Designing a minibinder against a Comamonas BLUF domain protein

The target is a BLUF domain-containing protein from Comamonas. The binding site spans a helix bearing several positively charged side chains, the largely hydrophobic strands beside it, and the surrounding loops. The binder is a helical protein of 67 residues. All the structures and binding effects here come from computation, and none has been measured.

Target sequence: MPQKLQCCLYHSELDPEALVVCVPDILKEARRFNKAHQITGLLMFDGHRFAQYIEGPPDIVELLIDKLYNDPRHANFTQQYNALRTCDRLFPSWSMAYVLLEGDNPLRVITSLRGDLAMKKLEKMVPDLNFD

Starting binder sequence: SYTPEETREILIAFFRIMGEAQKFKTEEDSRKYLEKQLKKAEKRGDKLKILVAKEMLKEIEEQYSNN

Modelled complex:
Amino acid sequence: MPQKLQCCLYHSELDPEALVVCVPDILKEARRFNKAHQITGLLMFDGHRFAQYIEGPPDIVELLIDKLYNDPRHANFTQQYNALRTCDRLFPSWSMAYVLLEGDNPLRVITSLRGDLAMKKLEKMVPDLNFD
Amino acid sequence: SYTPEETREILIAFFRIMGEAQKFKTEEDSRKYLEKQLKKAEKRGDKLKILVAKEMLKEIEEQYSNN
Repeated sequence: MPQKLQCCLYHSELDPEALVVCVPDILKEARRFNKAHQITGLLMFDGHRFAQYIEGPPDIVELLIDKLYNDPRHANFTQQYNALRTCDRLFPSWSMAYVLLEGDNPLRVITSLRGDLAMKKLEKMVPDLNFD
Repeated sequence: SYTPEETREILIAFFRIMGEAQKFKTEEDSRKYLEKQLKKAEKRGDKLKILVAKEMLKEIEEQYSNN
């Protein structure tokens, strides 16, 4: 059922100096926050870089993006898309879906895009990830 | 604490295994898959994979806690 969702796509890098301790615990904390505030999304990792999509209530998504931008634990945070949409959720069943991407530079194309082109690329990728 | 390389290996294992677990249609099937991964890690004495599998079991339970 369509609803008003703030949709955001961004990428960052694993900072080897800042992310030595308890990274799974950090992901768990973020996932619990997302569930409590009706945020759903996808987190892609290729061994070095993260690309993340989130969707949810506008005020909460804006707050989360501000916290992520100011978080010193990851490097090179780059927002690629952020817009209010009237749409169905891409990830209705998951507070955070996880995918490992393998191969030669698998995040190159999507992390190079901005605006509607980035969002269209993400939407084309979702069926191939085999989530609900 | 973990070295940077150990942290990267933990994350790789987490994303690979959790990504596969989330493709099952039911919590029971996801949990069975993760329990199998835990038993494999325990047989090998693989302390990092044991840690990862235990955290994934907690996360799957939390994902389905509204049911």

Every edit is made in the binder. Each variant is built on the current lead, initially the starting design, and its edits are kept only if it is predicted to do better.

1. How does Met18→Leu + Glu59→Leu change binding? It is predicted to erode it. On the binder's first helix, Leu18 rests against target Tyr98 just as methionine does. On the third helix, Glu59 forms a salt bridge with target Arg31, which uncharged leucine gives up, leaning on target Lys28 instead. That lost charge pair is a plausible cause, though binder Gln22 also drops its hydrogen bond to the backbone of target Met96.

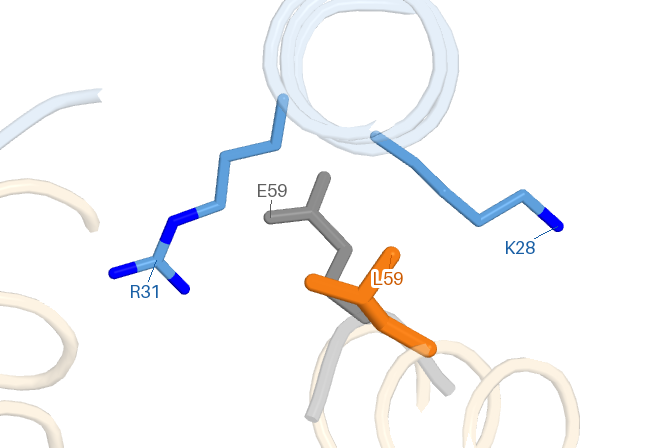
Glu59→Leu near target Lys28 and Arg31, with the old binder laid onto the new pose, the old side chain gray, the new one orange and target residues blue. Only one of the repeated predictions is pictured each time, with dashes for its possible hydrogen bonds; the text goes by what most predictions agree on, which may be fewer bonds.

2. Is Phe15→Leu + Lys23→Arg a gain or a loss? Seemingly a loss, going by the prediction. Binder Phe15, on the first helix, sits in a hydrophobic pocket formed by target Leu43, Phe45, Phe50, Tyr98, Val99 and Leu100. The smaller leucine reaches only Phe45 and Tyr98. Binder Arg23 adds a hydrogen bond to the backbone of target Leu129, but that apparently cannot pay for an underfilled pocket.

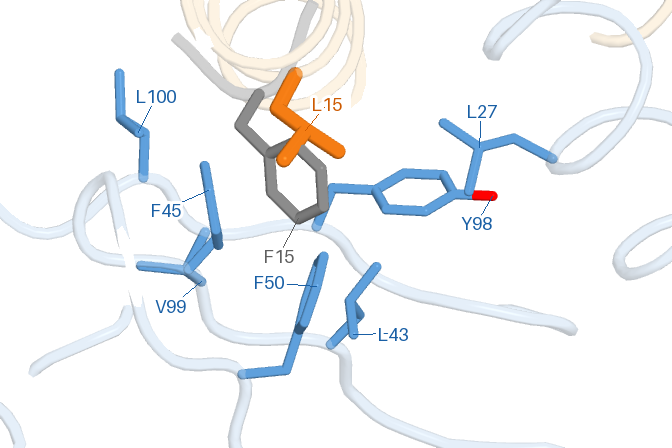
Phe15→Leu among target Leu43, Phe45, Phe50 and Tyr98.

3. Say we engineer Phe15→Met + Gln63→Pro into the binder: gain, loss or no real change? A computed loss. Flexible methionine reaches most of the pocket but misses target Phe50. On the third helix, proline gives up Gln63's contact with target Trp94 and may distort the backbone, and neighboring Glu62 loses its salt bridge to target Arg31. Either edit could be responsible.

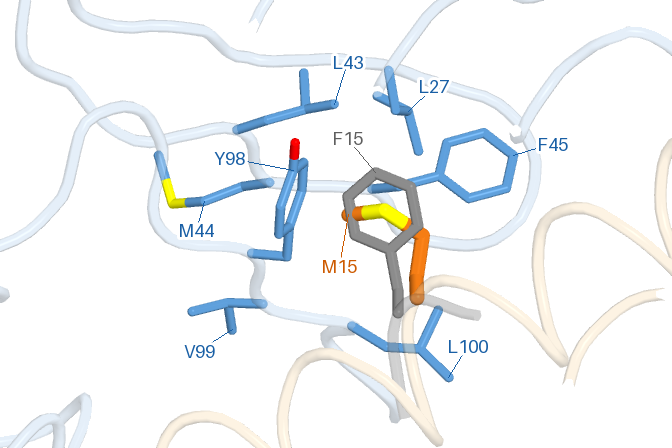
Phe15→Met among target Leu43, Met44, Phe45 and Tyr98.

4. Is the Arg8→Ala + Glu62→Gln variant a better binder than the current lead? No, it is predicted to be poorer. Alanine is too short to keep Arg8's contact with target Gly47. Glutamine is about the size of glutamate but neutral, so position 62 loses its salt bridge to target Arg31 and only grazes target Lys35. Charge probably matters here, although the shortened residue 8 may share the blame.

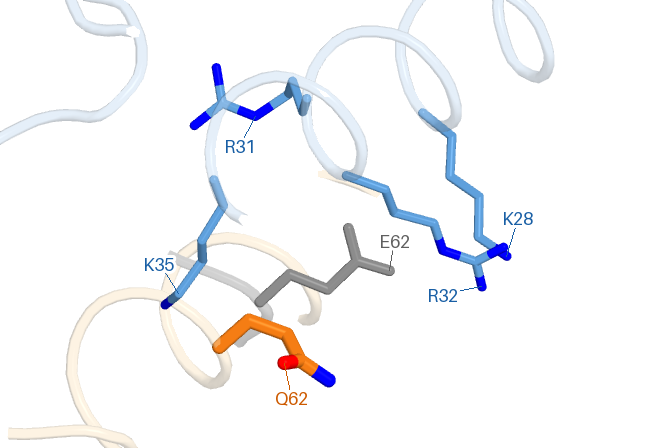
Glu62→Gln near target Arg31, Arg32 and Lys35.

5. What does Phe14→Arg + Glu59→Gly do to binding? It weakens it in the model. Binder Phe14 lies against target Leu27 and Tyr98, while arginine keeps only Leu27 and brings a charge to a greasy surface. Glycine has no side chain to pair with target Arg31 and tends to loosen helices. Binder Glu62 loses its bridge to that arginine too, so both helices seem to give up some grip.

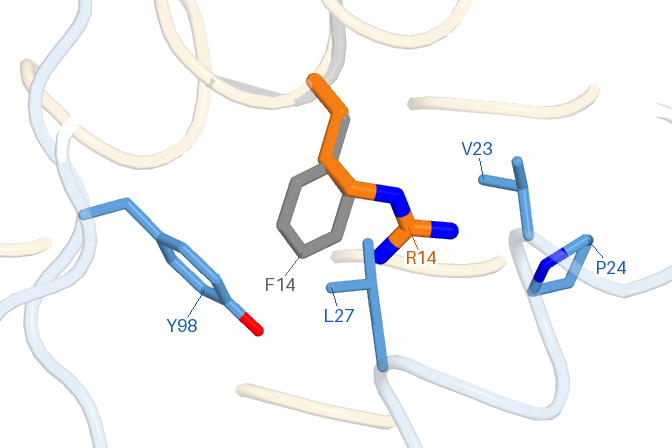
Phe14→Arg near target Pro24, Leu27 and Tyr98.

6. Does Ile10→Val + Lys25→Gln count as a gain or a loss? Seemingly neither, as the prediction is a wash. Binder position 10, on the first helix, makes no lasting contact with the target as either residue. Lys25, in a binder loop, only brushes target Asp132, and glutamine lets go of it. With so little contact at stake, an even result makes sense, and the current lead stays.

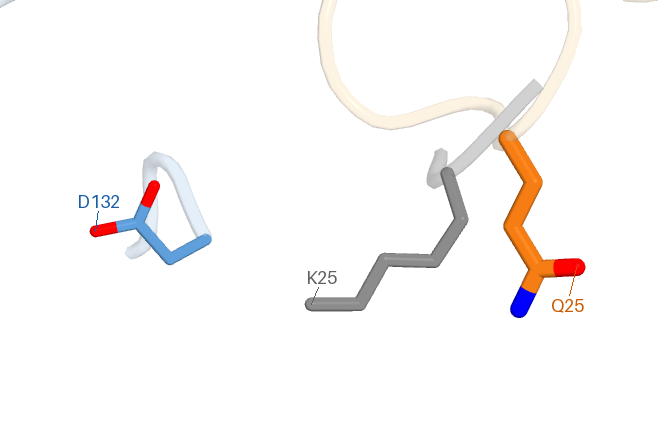
Lys25→Gln near target Asp132.

7. Suppose we build Gly19→Asn + Glu59→Phe: gain, loss or no real change? A predicted loss. Where binder Gly19 hardly meets the target, asparagine hydrogen-bonds to the backbone of target Leu100 and Asn130. Phe59 lies against target Arg31 and Tyr98 but cannot form a salt bridge. Binder Ile12 and Tyr64 also slip off target Leu100 and Trp94, respectively, so the new contacts appear to cost more than they bring.

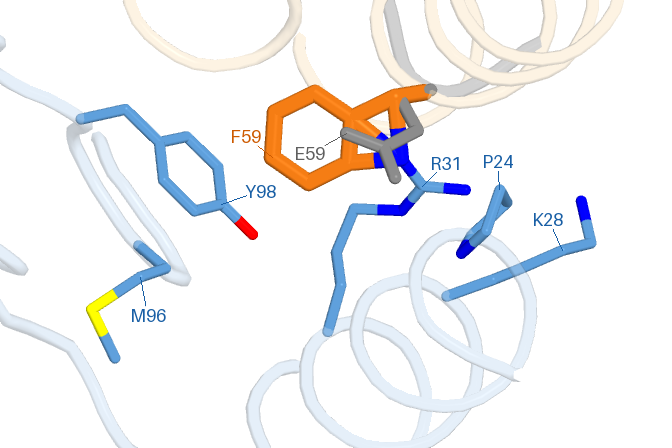
Glu59→Phe near target Arg31, Met96 and Tyr98.

8. Does Phe15→Glu + Asn66→Arg make a better binder than the current lead? No, it is predicted to be far poorer. The model cannot place this variant on the target with confidence, so its contacts cannot be read. The likely problem is swapping a ring for a charge in a hydrophobic pocket. Asn66, in the binder's tail, only skims target Lys35 to begin with, though an arginine there could be repelled.

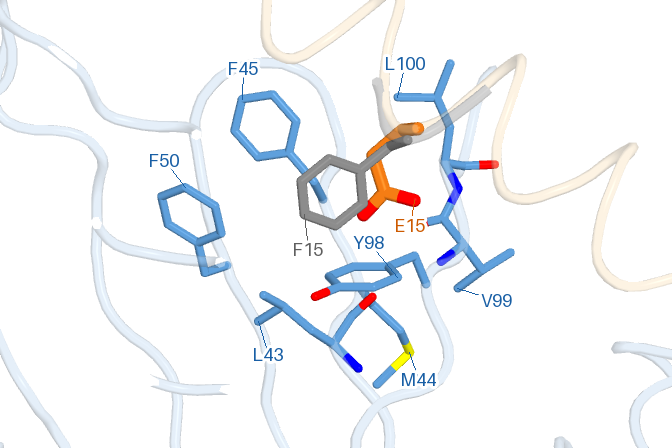
Phe15→Glu among target Leu43, Phe45, Phe50 and Tyr98, with the variant laid onto the earlier design's pose.

9. How does Phe15→Trp + Glu62→Ile affect binding? It is expected to erode it. Tryptophan keeps the pocket contacts, adds target Leu27 and hydrogen-bonds to the backbone of target Leu43. Ile62 lies along target Arg31, Arg32 and Lys35 but forfeits the salt bridge, and binder Gln22 loses its bond to target Met96. The missing charge or the bulkier ring could be at fault, and this pairing cannot separate them.

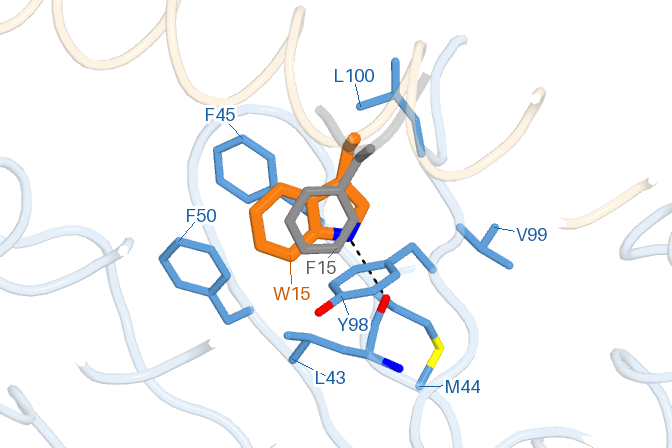
Phe15→Trp among target Leu43, Phe45, Phe50 and Tyr98.

10. Is Lys49→Ala + Lys58→Glu a gain or a loss? Seemingly a gain, by the computation. Both lysines sit on the binder's third helix without holding the target, and Ala49 stays clear of it too. Glu58, however, forms salt bridges with target Lys28 and Arg32. Turning a positive charge negative opposite this basic helix is the likeliest explanation, though the alanine may contribute. Both edits carry forward into the current lead.

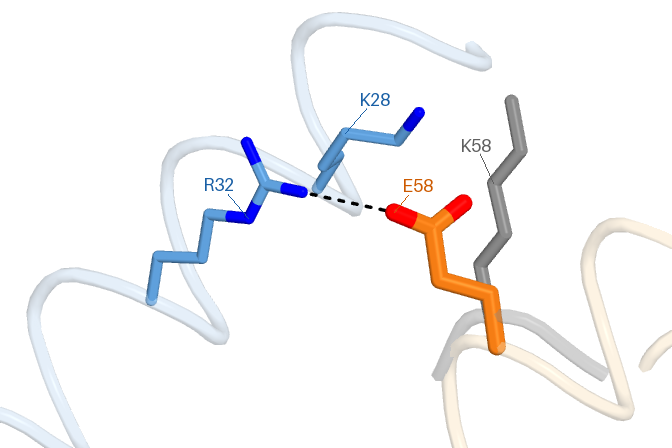
Lys58→Glu near target Lys28 and Arg32.

11. Say we try Phe15→Ile + Arg31→Ile: gain, loss or no real change? A loss, the model says. Branched isoleucine falls short of target Leu43 and Phe50, probably leaving the pocket underfilled, and binder Glu59 loses a hydrogen bond it makes to target Tyr98 in the current lead. The binder's own Arg31 sits on its second helix, and neither it nor its replacement engages the target.

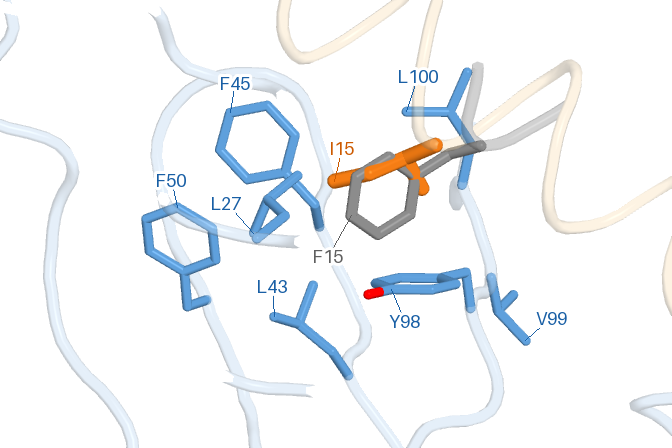
Phe15→Ile among target Leu43, Phe45, Phe50 and Tyr98.

12. Is Arg31→Ile + Leu51→His a better binder than the current lead? Yes, it is predicted to be the better one. Neither binder position, on the second and third helices, engages the target before or after. Binder Phe15 picks up target Leu27 and binder Arg8 stops nestling against target Gly47, but these shifts do not really explain the result. Both edits carry forward. Since Arg31→Ile appears here too, Phe15→Ile is the likelier culprit in the previous variant.

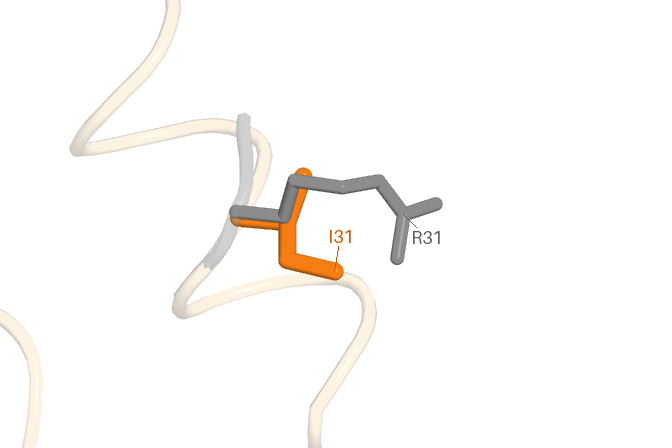
Arg31→Ile in the binder, with no target residue close enough to be drawn.

13. What does Phe15→Ile + Glu55→Ser do to binding? It erodes it sharply in the prediction. Isoleucine again misses target Phe50, and it loses target Leu27 as well. On the binder's third helix, Glu55 forms a salt bridge with target Lys28, which short, neutral serine cannot replace. Weakening the pocket and the charge pairing together may explain the size of the drop.

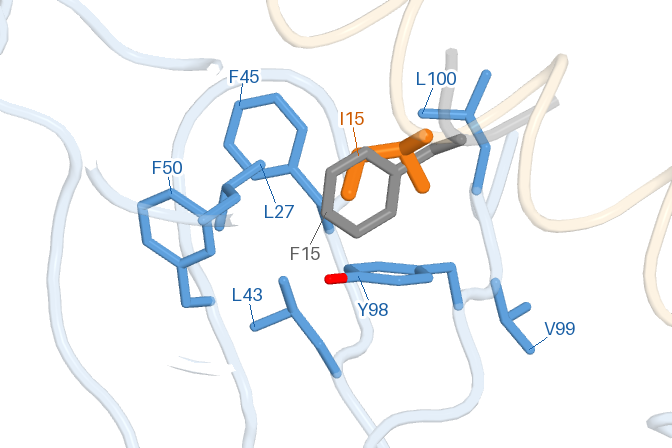
Phe15→Ile among target Leu27, Phe45, Phe50 and Tyr98.

14. Would Tyr2→Phe + Glu62→Tyr be a gain or a loss? Seemingly a loss, as modelled. Near the binder's N-terminus, phenylalanine settles against target Val20, whereas tyrosine only grazes target Val21. In the current lead, Glu62 bridges to both target Arg31 and Arg32. Tyr62 covers those residues and Lys35 without offering a charge, which again suggests that bulk is a poor substitute for an acid here.

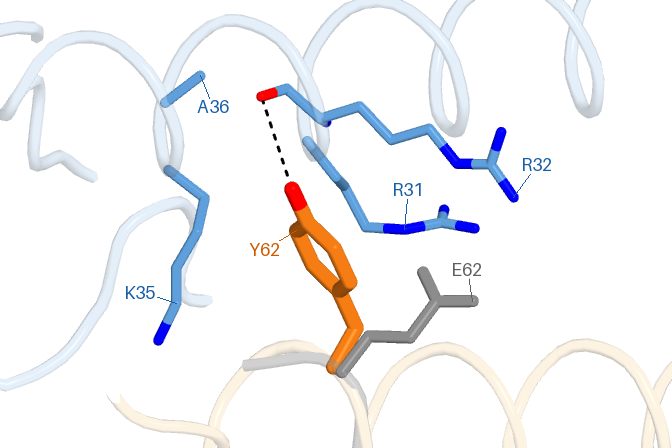
Glu62→Tyr near target Arg31, Arg32 and Lys35.

15. Suppose we introduce Glu59→Asp + Glu62→Leu: gain, loss or no real change? A computed loss. Aspartate keeps the charge but is shorter, and it pairs with target Lys28 in place of Glu59's bonds to target Arg31 and Tyr98. Leu62 touches target Arg31 and Arg32 without bridging to either, and binder Glu58 loses its bridge to Arg32. Reach may matter at position 59, but the leucine alone could account for the result.

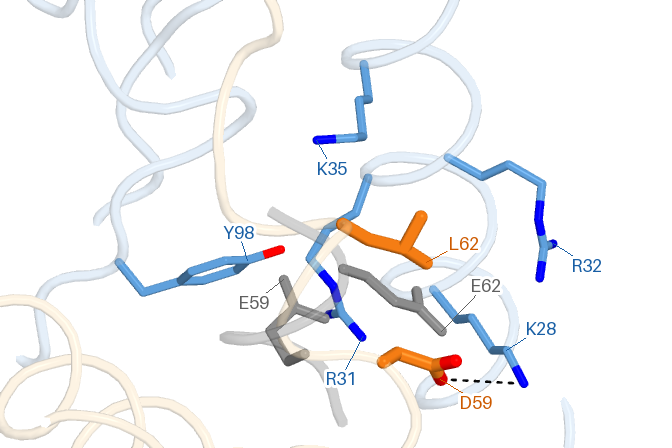
Glu59→Asp + Glu62→Leu near target Lys28, Arg31, Arg32 and Tyr98.

16. Is Pro4→Asn + Glu59→Leu a better binder than the current lead? No, it is predicted to be much poorer. Binder Pro4, at the start of the first helix, tucks against target Glu17, Val20 and Val21, while polar asparagine only brushes target Pro16. Leu59 stays beside target Arg31 but loses the salt bridge, along with the hydrogen bond to target Tyr98. The damage probably comes from loosening separate parts of the interface at once.

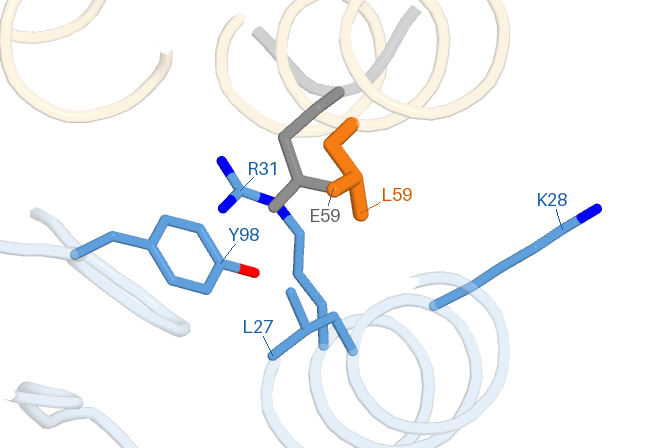
Glu59→Leu near target Lys28, Arg31 and Tyr98.

The best design overall is variant 12, which carries Arg31→Ile + Lys49→Ala + Leu51→His + Lys58→Glu. It is predicted to bind far better than the starting design, with a confidently modelled interface.

Final binder sequence: SYTPEETREILIAFFRIMGEAQKFKTEEDSIKYLEKQLKKAEKRGDKLAIHVAKEMLEEIEEQYSNN

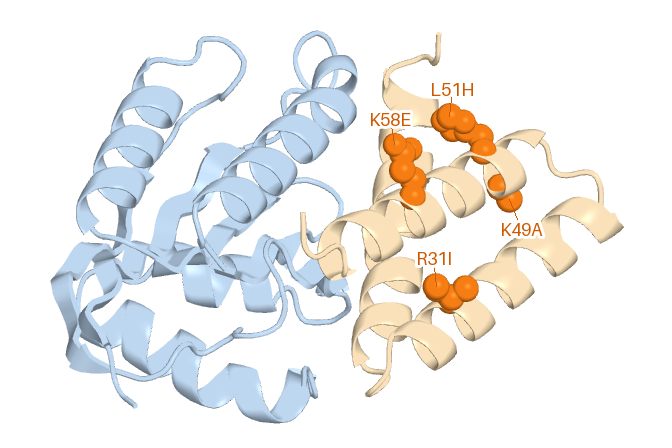
The whole final complex, with the target pale blue, the binder pale orange and the side chains that differ from the start as orange spheres.

So what does this target want from a binder? On the first helix, the predictions favor phenylalanine at position 15, filling the pocket around target Leu43, Phe45, Phe50 and Tyr98. Every variant replacing it fares worse, though always alongside another edit. Nonpolar Pro4, Leu11, Phe14 and Met18 extend that surface, while Gln22 hydrogen-bonds to the backbone of target Met96 and Tyr98.

On the third helix, the predictions favor glutamates at positions 55, 58, 59 and 62, facing target Lys28, Arg31 and Arg32, with binder Ile60, Gln63 and Tyr64 gathered around target Trp94. They argue against a smaller or charged residue at position 15, and against trading those glutamates for neutral side chains, even ones that touch more of the target.